Biochemist: The starting design is an antibody Fv against an Oceanidesulfovibrio antibiotic biosynthesis monooxygenase.

Target: MVMSDDAVIVLAMLTFKNGLPREVRDFLPELVAKTRAEAGCIRYVPHLPSENDSKLYFHEEWENATALEKHAASEHLKKFRELAAPHLVDGKSDVTLWRAIA

Starting design: VH: QVQLPESGPRLVKPSETLSLTCSVSGESIDLDYKKWTWIRQHPGKGLEWIGNIEYWWLTKYSPSLKTRLTISIDTSKNQFYLRLNSATAADTAVYYCARREIKFEDDDDDITVKVVWGQGTTVTVSS VL: DIVMTQSPLSLPVTPGEPASISCRSSQSLVESNGHNFLDWYLQKPGQSPQLLIYLGSNRASGVPDRFSGSGSGTYFTLKISRVEAEDVGVYYCMQPTLTLSTFGQGTKVEIK

Backbone model:
């Protein structure tokens, strides 16, 4: 059976207490490269606001839920979370899941 | 062996906040591939999923409870929490915490799912 | 939201005979890699629920092989090849997809 369109879109925003930490910024190229190499990664792009570095915004797209769950368990994401967590406002992020409408 | 005892007041007055704690023992609470979940069961009724917290601190809430519900985690205490504001008699139920873990085997797509439930705690909201 | 509908809601059984419970979802639970996001749970009288079947057809650890799950997409079946007295309780299907999880209404299995 050909599978339904299962693509999962993730919009994730991290807000930092004192701007983007150097260790997080320095790790981003490795995070992105390793994540884009994962099976089922369609899109993985971190963004900064145009005028500051107080937030980091990920636009992600995954082939299906399983691909996203494998990413969630990855060593590179775990390392990123360890680097970022001490610097996050309220120790958390704003993450939502989406599906394409068009 | 992993255990998830629920704790908190067993009687809550209407309009007050229903607050429960799930204390995790036998494993560290983490968000990698685990969903830390609250489920309730009204007297004589079936199971109702309330919500969970998972990787990236993503919270998902039952739409009927979303405006009143907060689920949070404290990794230093190895606990996660349920807060349901503005309680009513309709919130009277047995409340369970549960953890659903999905694991991927290294060399293929074999998937193992493991679920642990707490023993449940009865909360009565007296009108 | 995905609605899960179980049938039957009450199932009187005779020990030694087979039993079957169905679960329909309002949306497909199969993803492109073939996995079906459908669990079966049993809640024995006075106990917390326990996982029987995950991802449509996989038996959880310690679950006897008389329990089997099958189906794909929107229709799933739990079968007990030979019912034993210890199998009484309420059976629930549940979909644990990325969005929101939902349980079926439950099927109460009792000895006749």
């Amino acid at each position: 059976m050909v599978m339904s369109d299962d693509a999962v879109i993730v919009l994730a925003m991290l807000t930092f207490k004192n701007g983007l930490p150097r260790e997080v910024r320095d790790f981003l190229p490795e995070l992105v490269a390793k994540t884009r190499a994962e099976a089922g990664c369609i899109r993985y792009v971190p963004h900064l606001p145009s005028e500051n570095d107080s937030k980091l915004y990920f636009h992600e797209e995954w082939e299906n839920a399983t691909a996203l769950e494998k990413h969630a368990a990855s060593e590179h994401l775990k390392k990123f979370r360890e680097l970022a967590a001490p610097h996050l406002v309220d120790g958390k992020s704003d993450v939502t899941l989406w599906r394409a409408i068009a | 062996q992993v255990q998830l005892p629920e704790s908190g007041p067993r009687l809550v007055k209407p309009s007050e906040t229903l607050s429960l704690t799930c204390s995790v023992s036998g494993e560290s609470i983490d968000l990698d591939y685990k969903k830390w979940t609250w489920i309730r069961q009204h007297p004589g009724k079936g199971l109702e999923w309330i919500g969970n917290i998972e990787y990236w601190w993503l919270t998902k809430y039952s739409p009927s409870l979303k405006t009143r519900l907060t689920i949070s985690i404290d990794t230093s205490k190895n606990q996660f929490y349920l807060r349901l504001n503005s309680a009513t008699a309709a919130d009277t139920a047995v409340y369970y915490c549960a953890r659903r873990e999905i694991k991927f085997e290294d060399d293929d797509d074999d998937i193992t799912v493991k679920v642990v439930w707490g023993q449940g705690t009865t909360v009565t909201v007296s009108s | 939201d995905i609605v899960m509908t179980q049938s039957p809601l009450s199932l009187p059984v005779t020990p030694g005979e087979p039993a079957s419970i169905s679960c329909r979802s309002s949306q497909s639970l199969v993803e492109s890699n073939g996995h079906n996001f459908l669990d079966w749970y049993l809640q024995k009288p006075g106990q917390s629920p326990q996982l029987l079947i995950y991802l449509g057809s996989n038996r959880a650890s310690g679950v006897p092989d008389r329990f089997s799950g099958s189906g794909s997409g929107t229709y799933f079946t739990l079968k007990i090849s030979r019912v034993e007295a210890e199998d009484v309780g309420v059976y629930y299907c549940m979909q644990p997809t990325l969005t929101l999880s939902t349980f079926g209404q439950g099927t109460k299995v009792e000895i006749k």

How does it sit?

Structural biologist: Every structure and binding outcome here is computed, not measured. Numbering runs sequentially along each chain, and residues without VH or VL are the target's. VH W56, VH W57 and VH L58 cover a hydrophobic patch including L14, L88 and V95. VH F104 lies against the helix bearing E69 and K70, while VL CDR1 hydrogen-bonds to D6, N64 and T66.

Biochemist: Take VH Y55→R/VL H35→Q. The tyrosine rests on L68, A72 and L77; the histidine grazes T66. How would you characterise the outcome?

Structural biologist: Predicted binding is about unchanged, so the starting design remains the parent, our best so far. Arginine keeps A72 and forms a salt bridge with E69, perhaps offsetting lost hydrophobic contact. Glutamine still grazes T66.

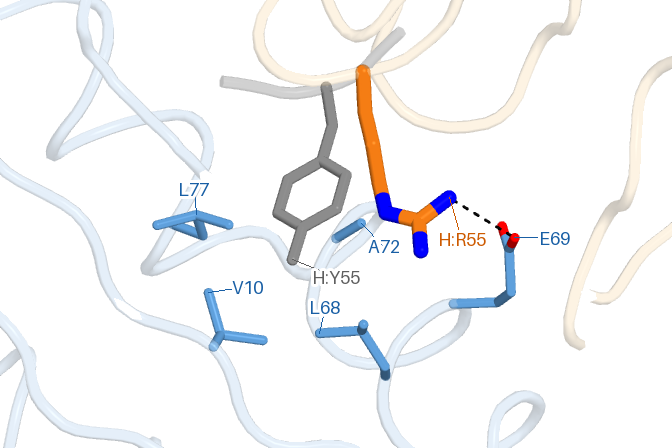
VH Y55→R near L68, E69, A72 and L77, with the old side chain gray, the new one orange and target residues blue. In every panel, a dashed line is a polar contact in that particular model; only those that persist from model to model count as bonds in the text.

Biochemist: VH D32→Q/VH F104→D replaces a salt bridge to R81 and a ring against T66, E69 and K70. Does association weaken or strengthen?

Structural biologist: It is predicted to weaken, and no reliable pose emerges. Putting a carboxylate near E69 may be unfavorable.

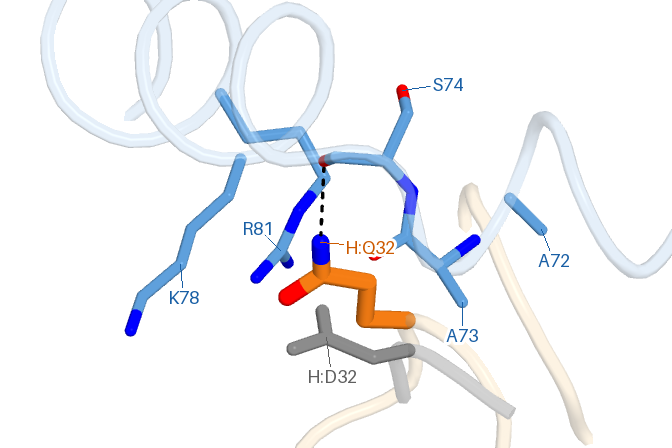
VH D32→Q, with A73, K78 and R81.

Biochemist: In VH W57→F/VL N33→S, the original tryptophan contacts A85 and L88, and the asparagine hydrogen-bonds to T66. Tighter or looser than the parent?

Structural biologist: Far tighter in the model; this becomes the parent. Phenylalanine meets A72, L77 and V95, while serine keeps the T66 bond. The smaller ring may let the loop settle differently, though either change could be responsible.

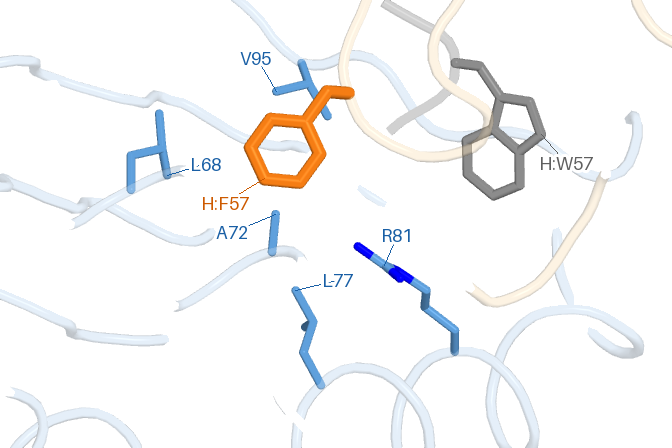
VH W57→F near A72, L77 and V95, with the old binder laid onto the new pose.

Biochemist: VH E54→P/VL F37→L changes a glutamate without lasting contacts and a ring touching A65. True or false: affinity rises?

Structural biologist: False; predicted affinity falls. Leucine only brushes T66, and proline has no steady partner. VH W56 loses L14, R81 and A84 while gaining V95, so proline may distort that loop.

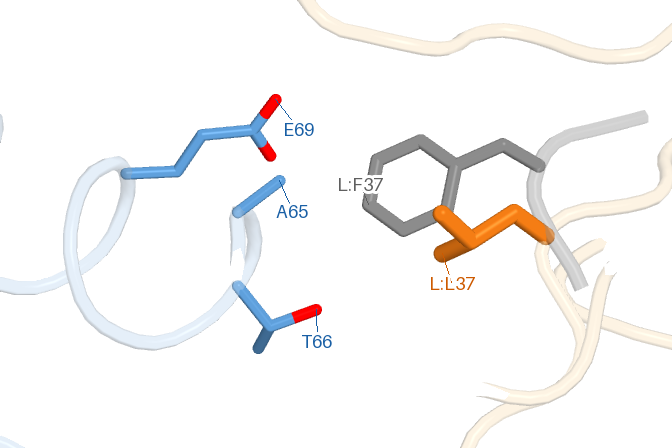
VL F37→L beside A65, T66 and E69.

Biochemist: Consider VH L31→Q/VH Y55→L. The old leucine touches E82 and makes a backbone hydrogen bond to R81; the tyrosine now skims A85. Is this neutral?

Structural biologist: No, it is predicted to help, and both changes carry forward. Glutamine has no stable contact and the new leucine scarcely reaches R81, so the contacts don't explain the gain.

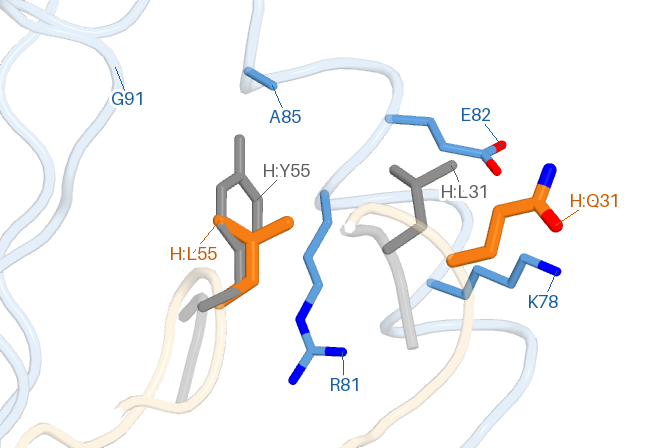
VH L31→Q/VH Y55→L, with R81, E82 and A85.

Biochemist: Characterise VH F57→D/VL S28→Q. The ring sits against L68, A72 and V95; the serine has no steady partner.

Structural biologist: Modelled binding is impaired. Aspartate instead contacts K92 and hydrogen-bonds to the S93 backbone, while glutamine stays unengaged. Those polar contacts probably cannot repay the lost hydrophobic packing.

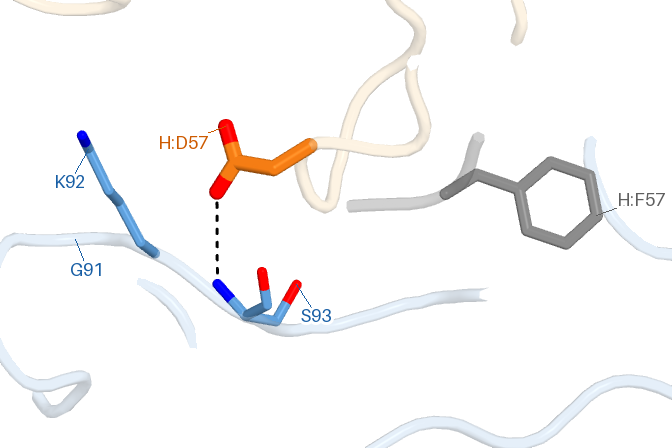
VH F57→D near G91, K92 and S93, with the old binder laid onto the new pose.

Biochemist: VH D32→L/VH F104→Y alters an aspartate grazing K78 and the ring on E69, K70 and A73. Weaker or stronger association?

Structural biologist: Much weaker, by prediction, with no trustworthy pose to inspect. The added hydroxyl might fit poorly against the helix, but its effect cannot be separated from the leucine's.

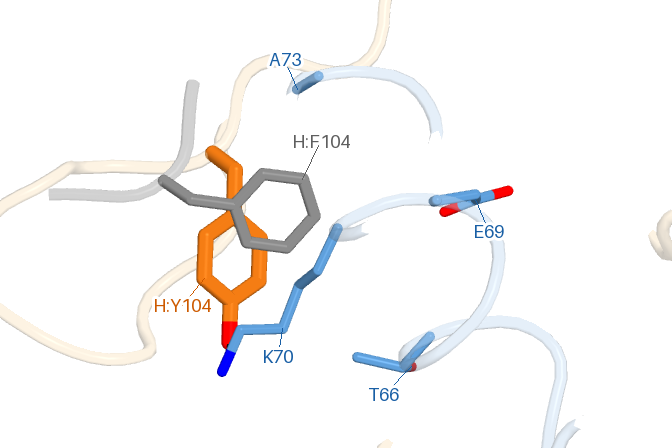
VH F104→Y beside E69, K70 and A73.

Biochemist: Now VH F57→G/VH L58→V/VH F104→L. The first residue touches L68, A72 and V95; the second, V95 and L97; the third, E69, K70 and A73. Tighter or looser?

Structural biologist: Looser, as modelled. Glycine holds no steady contact, valine loses L97 and leucine loses E69. Trimming three hydrophobic side chains likely sacrifices more packing than their neighbors recover.

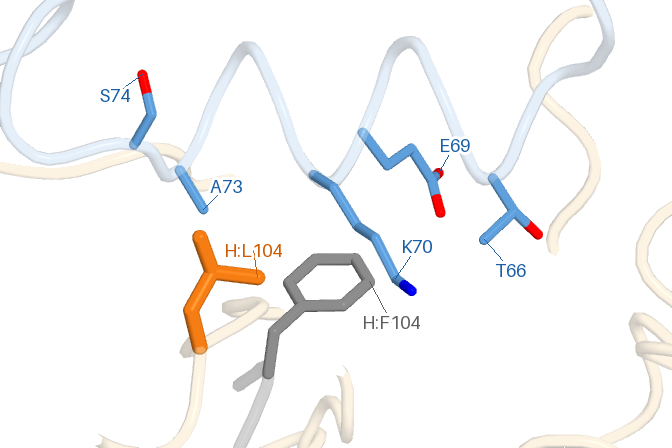
VH F104→L, with E69, K70 and A73.

Biochemist: In VH Y33→T/VH K60→L/VL V30→L, only the tyrosine starts with steady contacts, to E69, A72 and A73. True or false: this boosts affinity?

Structural biologist: True, computed affinity rises, making this the parent. Threonine keeps A73, VH L60 stays unengaged and VL L30 brushes D6. VH D32 regains its R81 salt bridge, possibly because its smaller neighbor makes room, though no change is isolated.

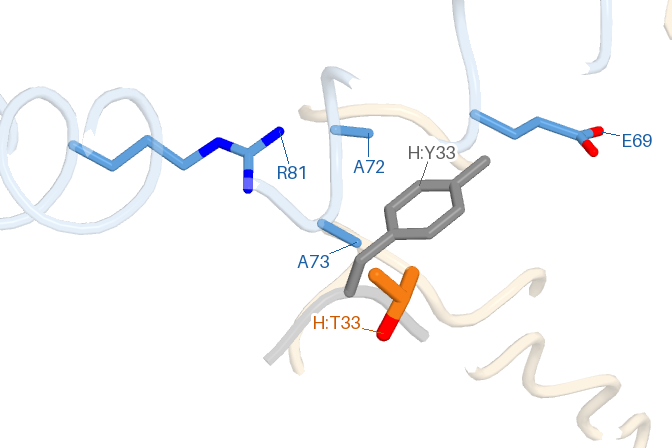
VH Y33→T among E69, A72, A73 and R81.

Biochemist: VH D32→N/VH L58→K replaces that bridging aspartate and a leucine lying on V95, T96 and L97. Is it neutral?

Structural biologist: No, it is predicted to be detrimental. Asparagine still touches R81 and hydrogen-bonds to the A72 backbone, but lysine only skims V95 and T96. A charge probably suits this largely hydrophobic strand poorly.

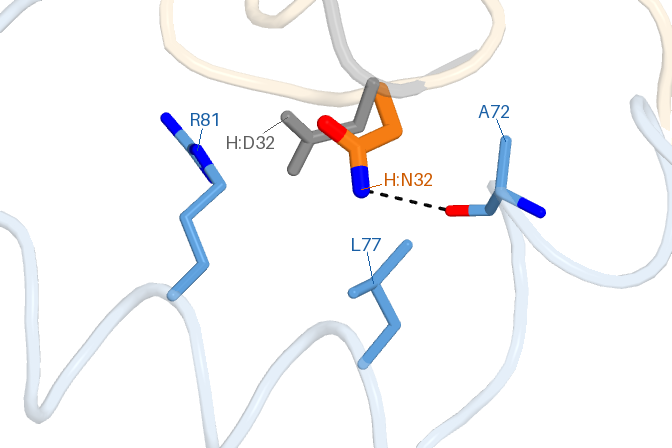
VH D32→N near A72, L77 and R81.

Biochemist: What is the outcome of VH W56→L/VH I111→H? The tryptophan contacts L14, R81, L88 and S93, with a backbone hydrogen bond to S93; the isoleucine grazes T66.

Structural biologist: Predicted binding is severely impaired. Leucine retains only R81, and histidine lightly touches T66 and K70. The likeliest cause is that leucine cannot span the patch the broad indole covers.

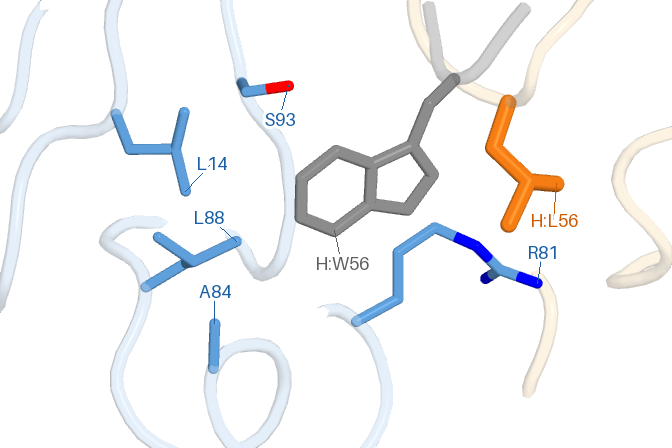
VH W56→L, with L14, R81, L88 and S93.

Biochemist: Take VL L30→H/VL E31→I/VL S32→R. Leucine brushes D6. Glutamate contacts D6 and N64 and hydrogen-bonds to A65 and T66; serine bonds to D6 and N64. Does association weaken or strengthen?

Structural biologist: It weakens greatly in the prediction, leaving no dependable pose. The hydrogen-bond network plausibly fails, since isoleucine's side chain cannot accept such bonds and arginine is much bulkier than serine.

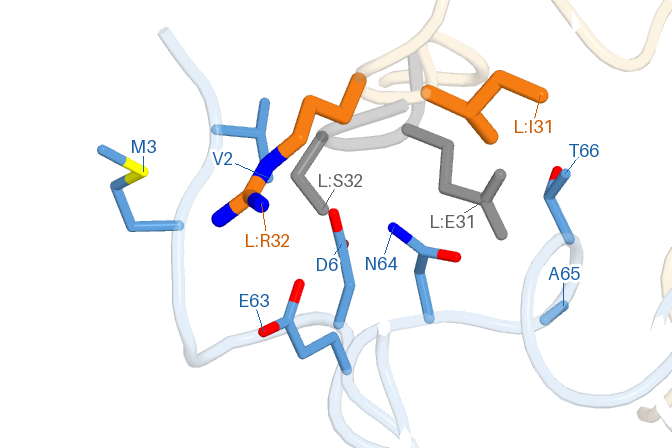
VL E31→I/VL S32→R near D6, N64, A65 and T66, with the variant laid onto the parent's pose.

Biochemist: VH F104→L/VH D108→E changes the ring on E69, K70 and A73, and an aspartate just reaching K70. Tighter or looser?

Structural biologist: The model says looser. Leucine again loses E69, and glutamate still only grazes K70. VH D109 gains a salt bridge to K70, apparently too little to replace the ring's flat packing surface.

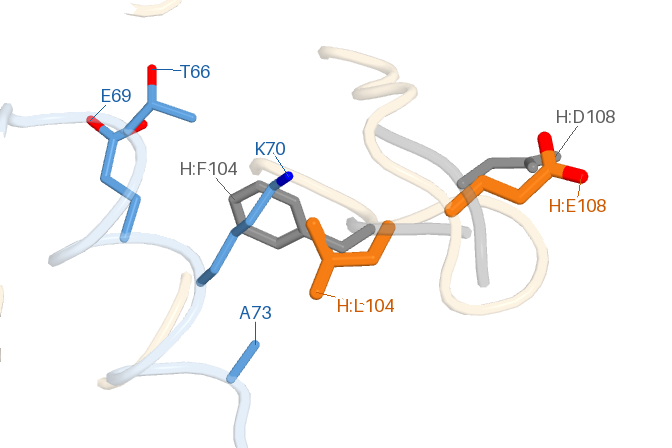
VH F104→L/VH D108→E beside E69, K70 and A73.

Biochemist: In VH L55→I/VL S33→Q, the parent's leucine rests on L68, and its serine touches and hydrogen-bonds to T66. True or false: affinity rises?

Structural biologist: False; expected affinity drops sharply. Isoleucine contacts R81 instead, glutamine loses the T66 bond, and VL E31 loses its bond to the A65 backbone. The longer glutamine may displace the VL loop, though isoleucine's branching could also matter.

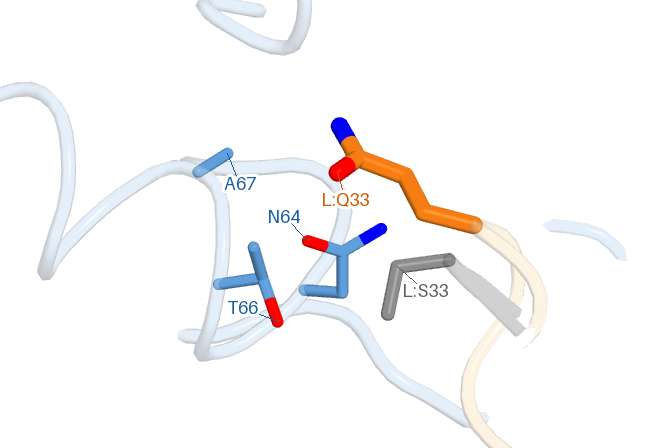
VL S33→Q, with N64, T66 and A67.

Biochemist: VH D32→G/VH K34→Q replaces the aspartate paired with R81 and a lysine lacking steady contacts. Is that neutral?

Structural biologist: No, predicted binding improves, and both changes are kept. Glycine only skims A72 and R81, and glutamine is unengaged. However, VH W56 trades S93 for F80 and A85, while VH F57 trades K92 for L14. Added flexibility may let these rings seat better.

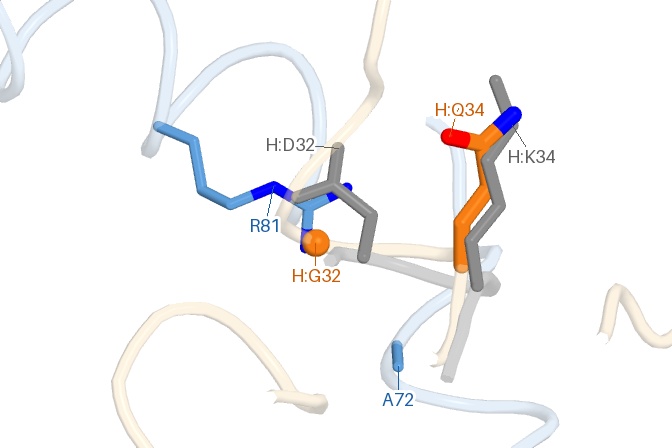
VH D32→G/VH K34→Q, with A72 and R81.

Biochemist: Which design is best overall?

Structural biologist: That variant, predicted to bind far better than the start. It carries VH L31→Q/D32→G/Y33→T/K34→Q/Y55→L/W57→F/K60→L and VL V30→L/N33→S, and its interface is confidently modelled.

Final design: VH: QVQLPESGPRLVKPSETLSLTCSVSGESIDQGTQKWTWIRQHPGKGLEWIGNIELWFLTLYSPSLKTRLTISIDTSKNQFYLRLNSATAADTAVYYCARREIKFEDDDDDITVKVVWGQGTTVTVSS VL: DIVMTQSPLSLPVTPGEPASISCRSSQSLLESSGHNFLDWYLQKPGQSPQLLIYLGSNRASGVPDRFSGSGSGTYFTLKISRVEAEDVGVYYCMQPTLTLSTFGQGTKVEIK

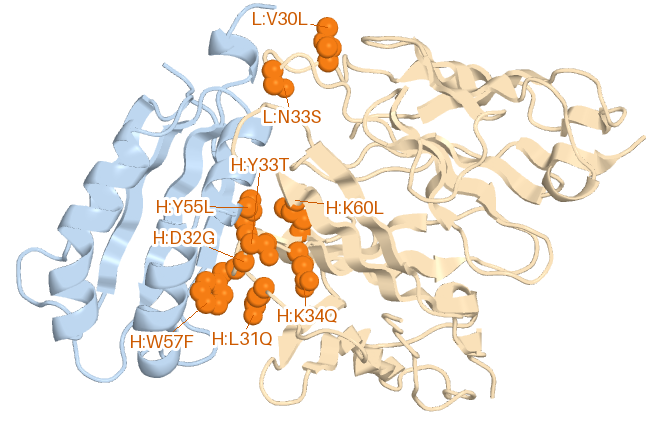
The final complex, with the target pale blue, the binder pale orange and side chains differing from the start as orange spheres.

Biochemist: What does this target want from a binder?

Structural biologist: The predictions favor a hydrophobic VH CDR2: aromatic VH W56 and VH F57 over L14 and L88, VH L55 on L68, and VH L58 on V95 and L97. They also favor the plain ring of VH F104 against E69, K70 and A73. Around D6, N64 and T66, they prefer hydrogen bonds from VL E31 and the small VL S32 and VL S33.

Because the changes come in groups, individual preferences remain inferences. The R81 salt bridge appears dispensable. What the predictions suggest avoiding is a smaller or charged residue in place of VH W56, VH F57 or VH L58, replacement of VH F104, and added bulk at the two VL serines.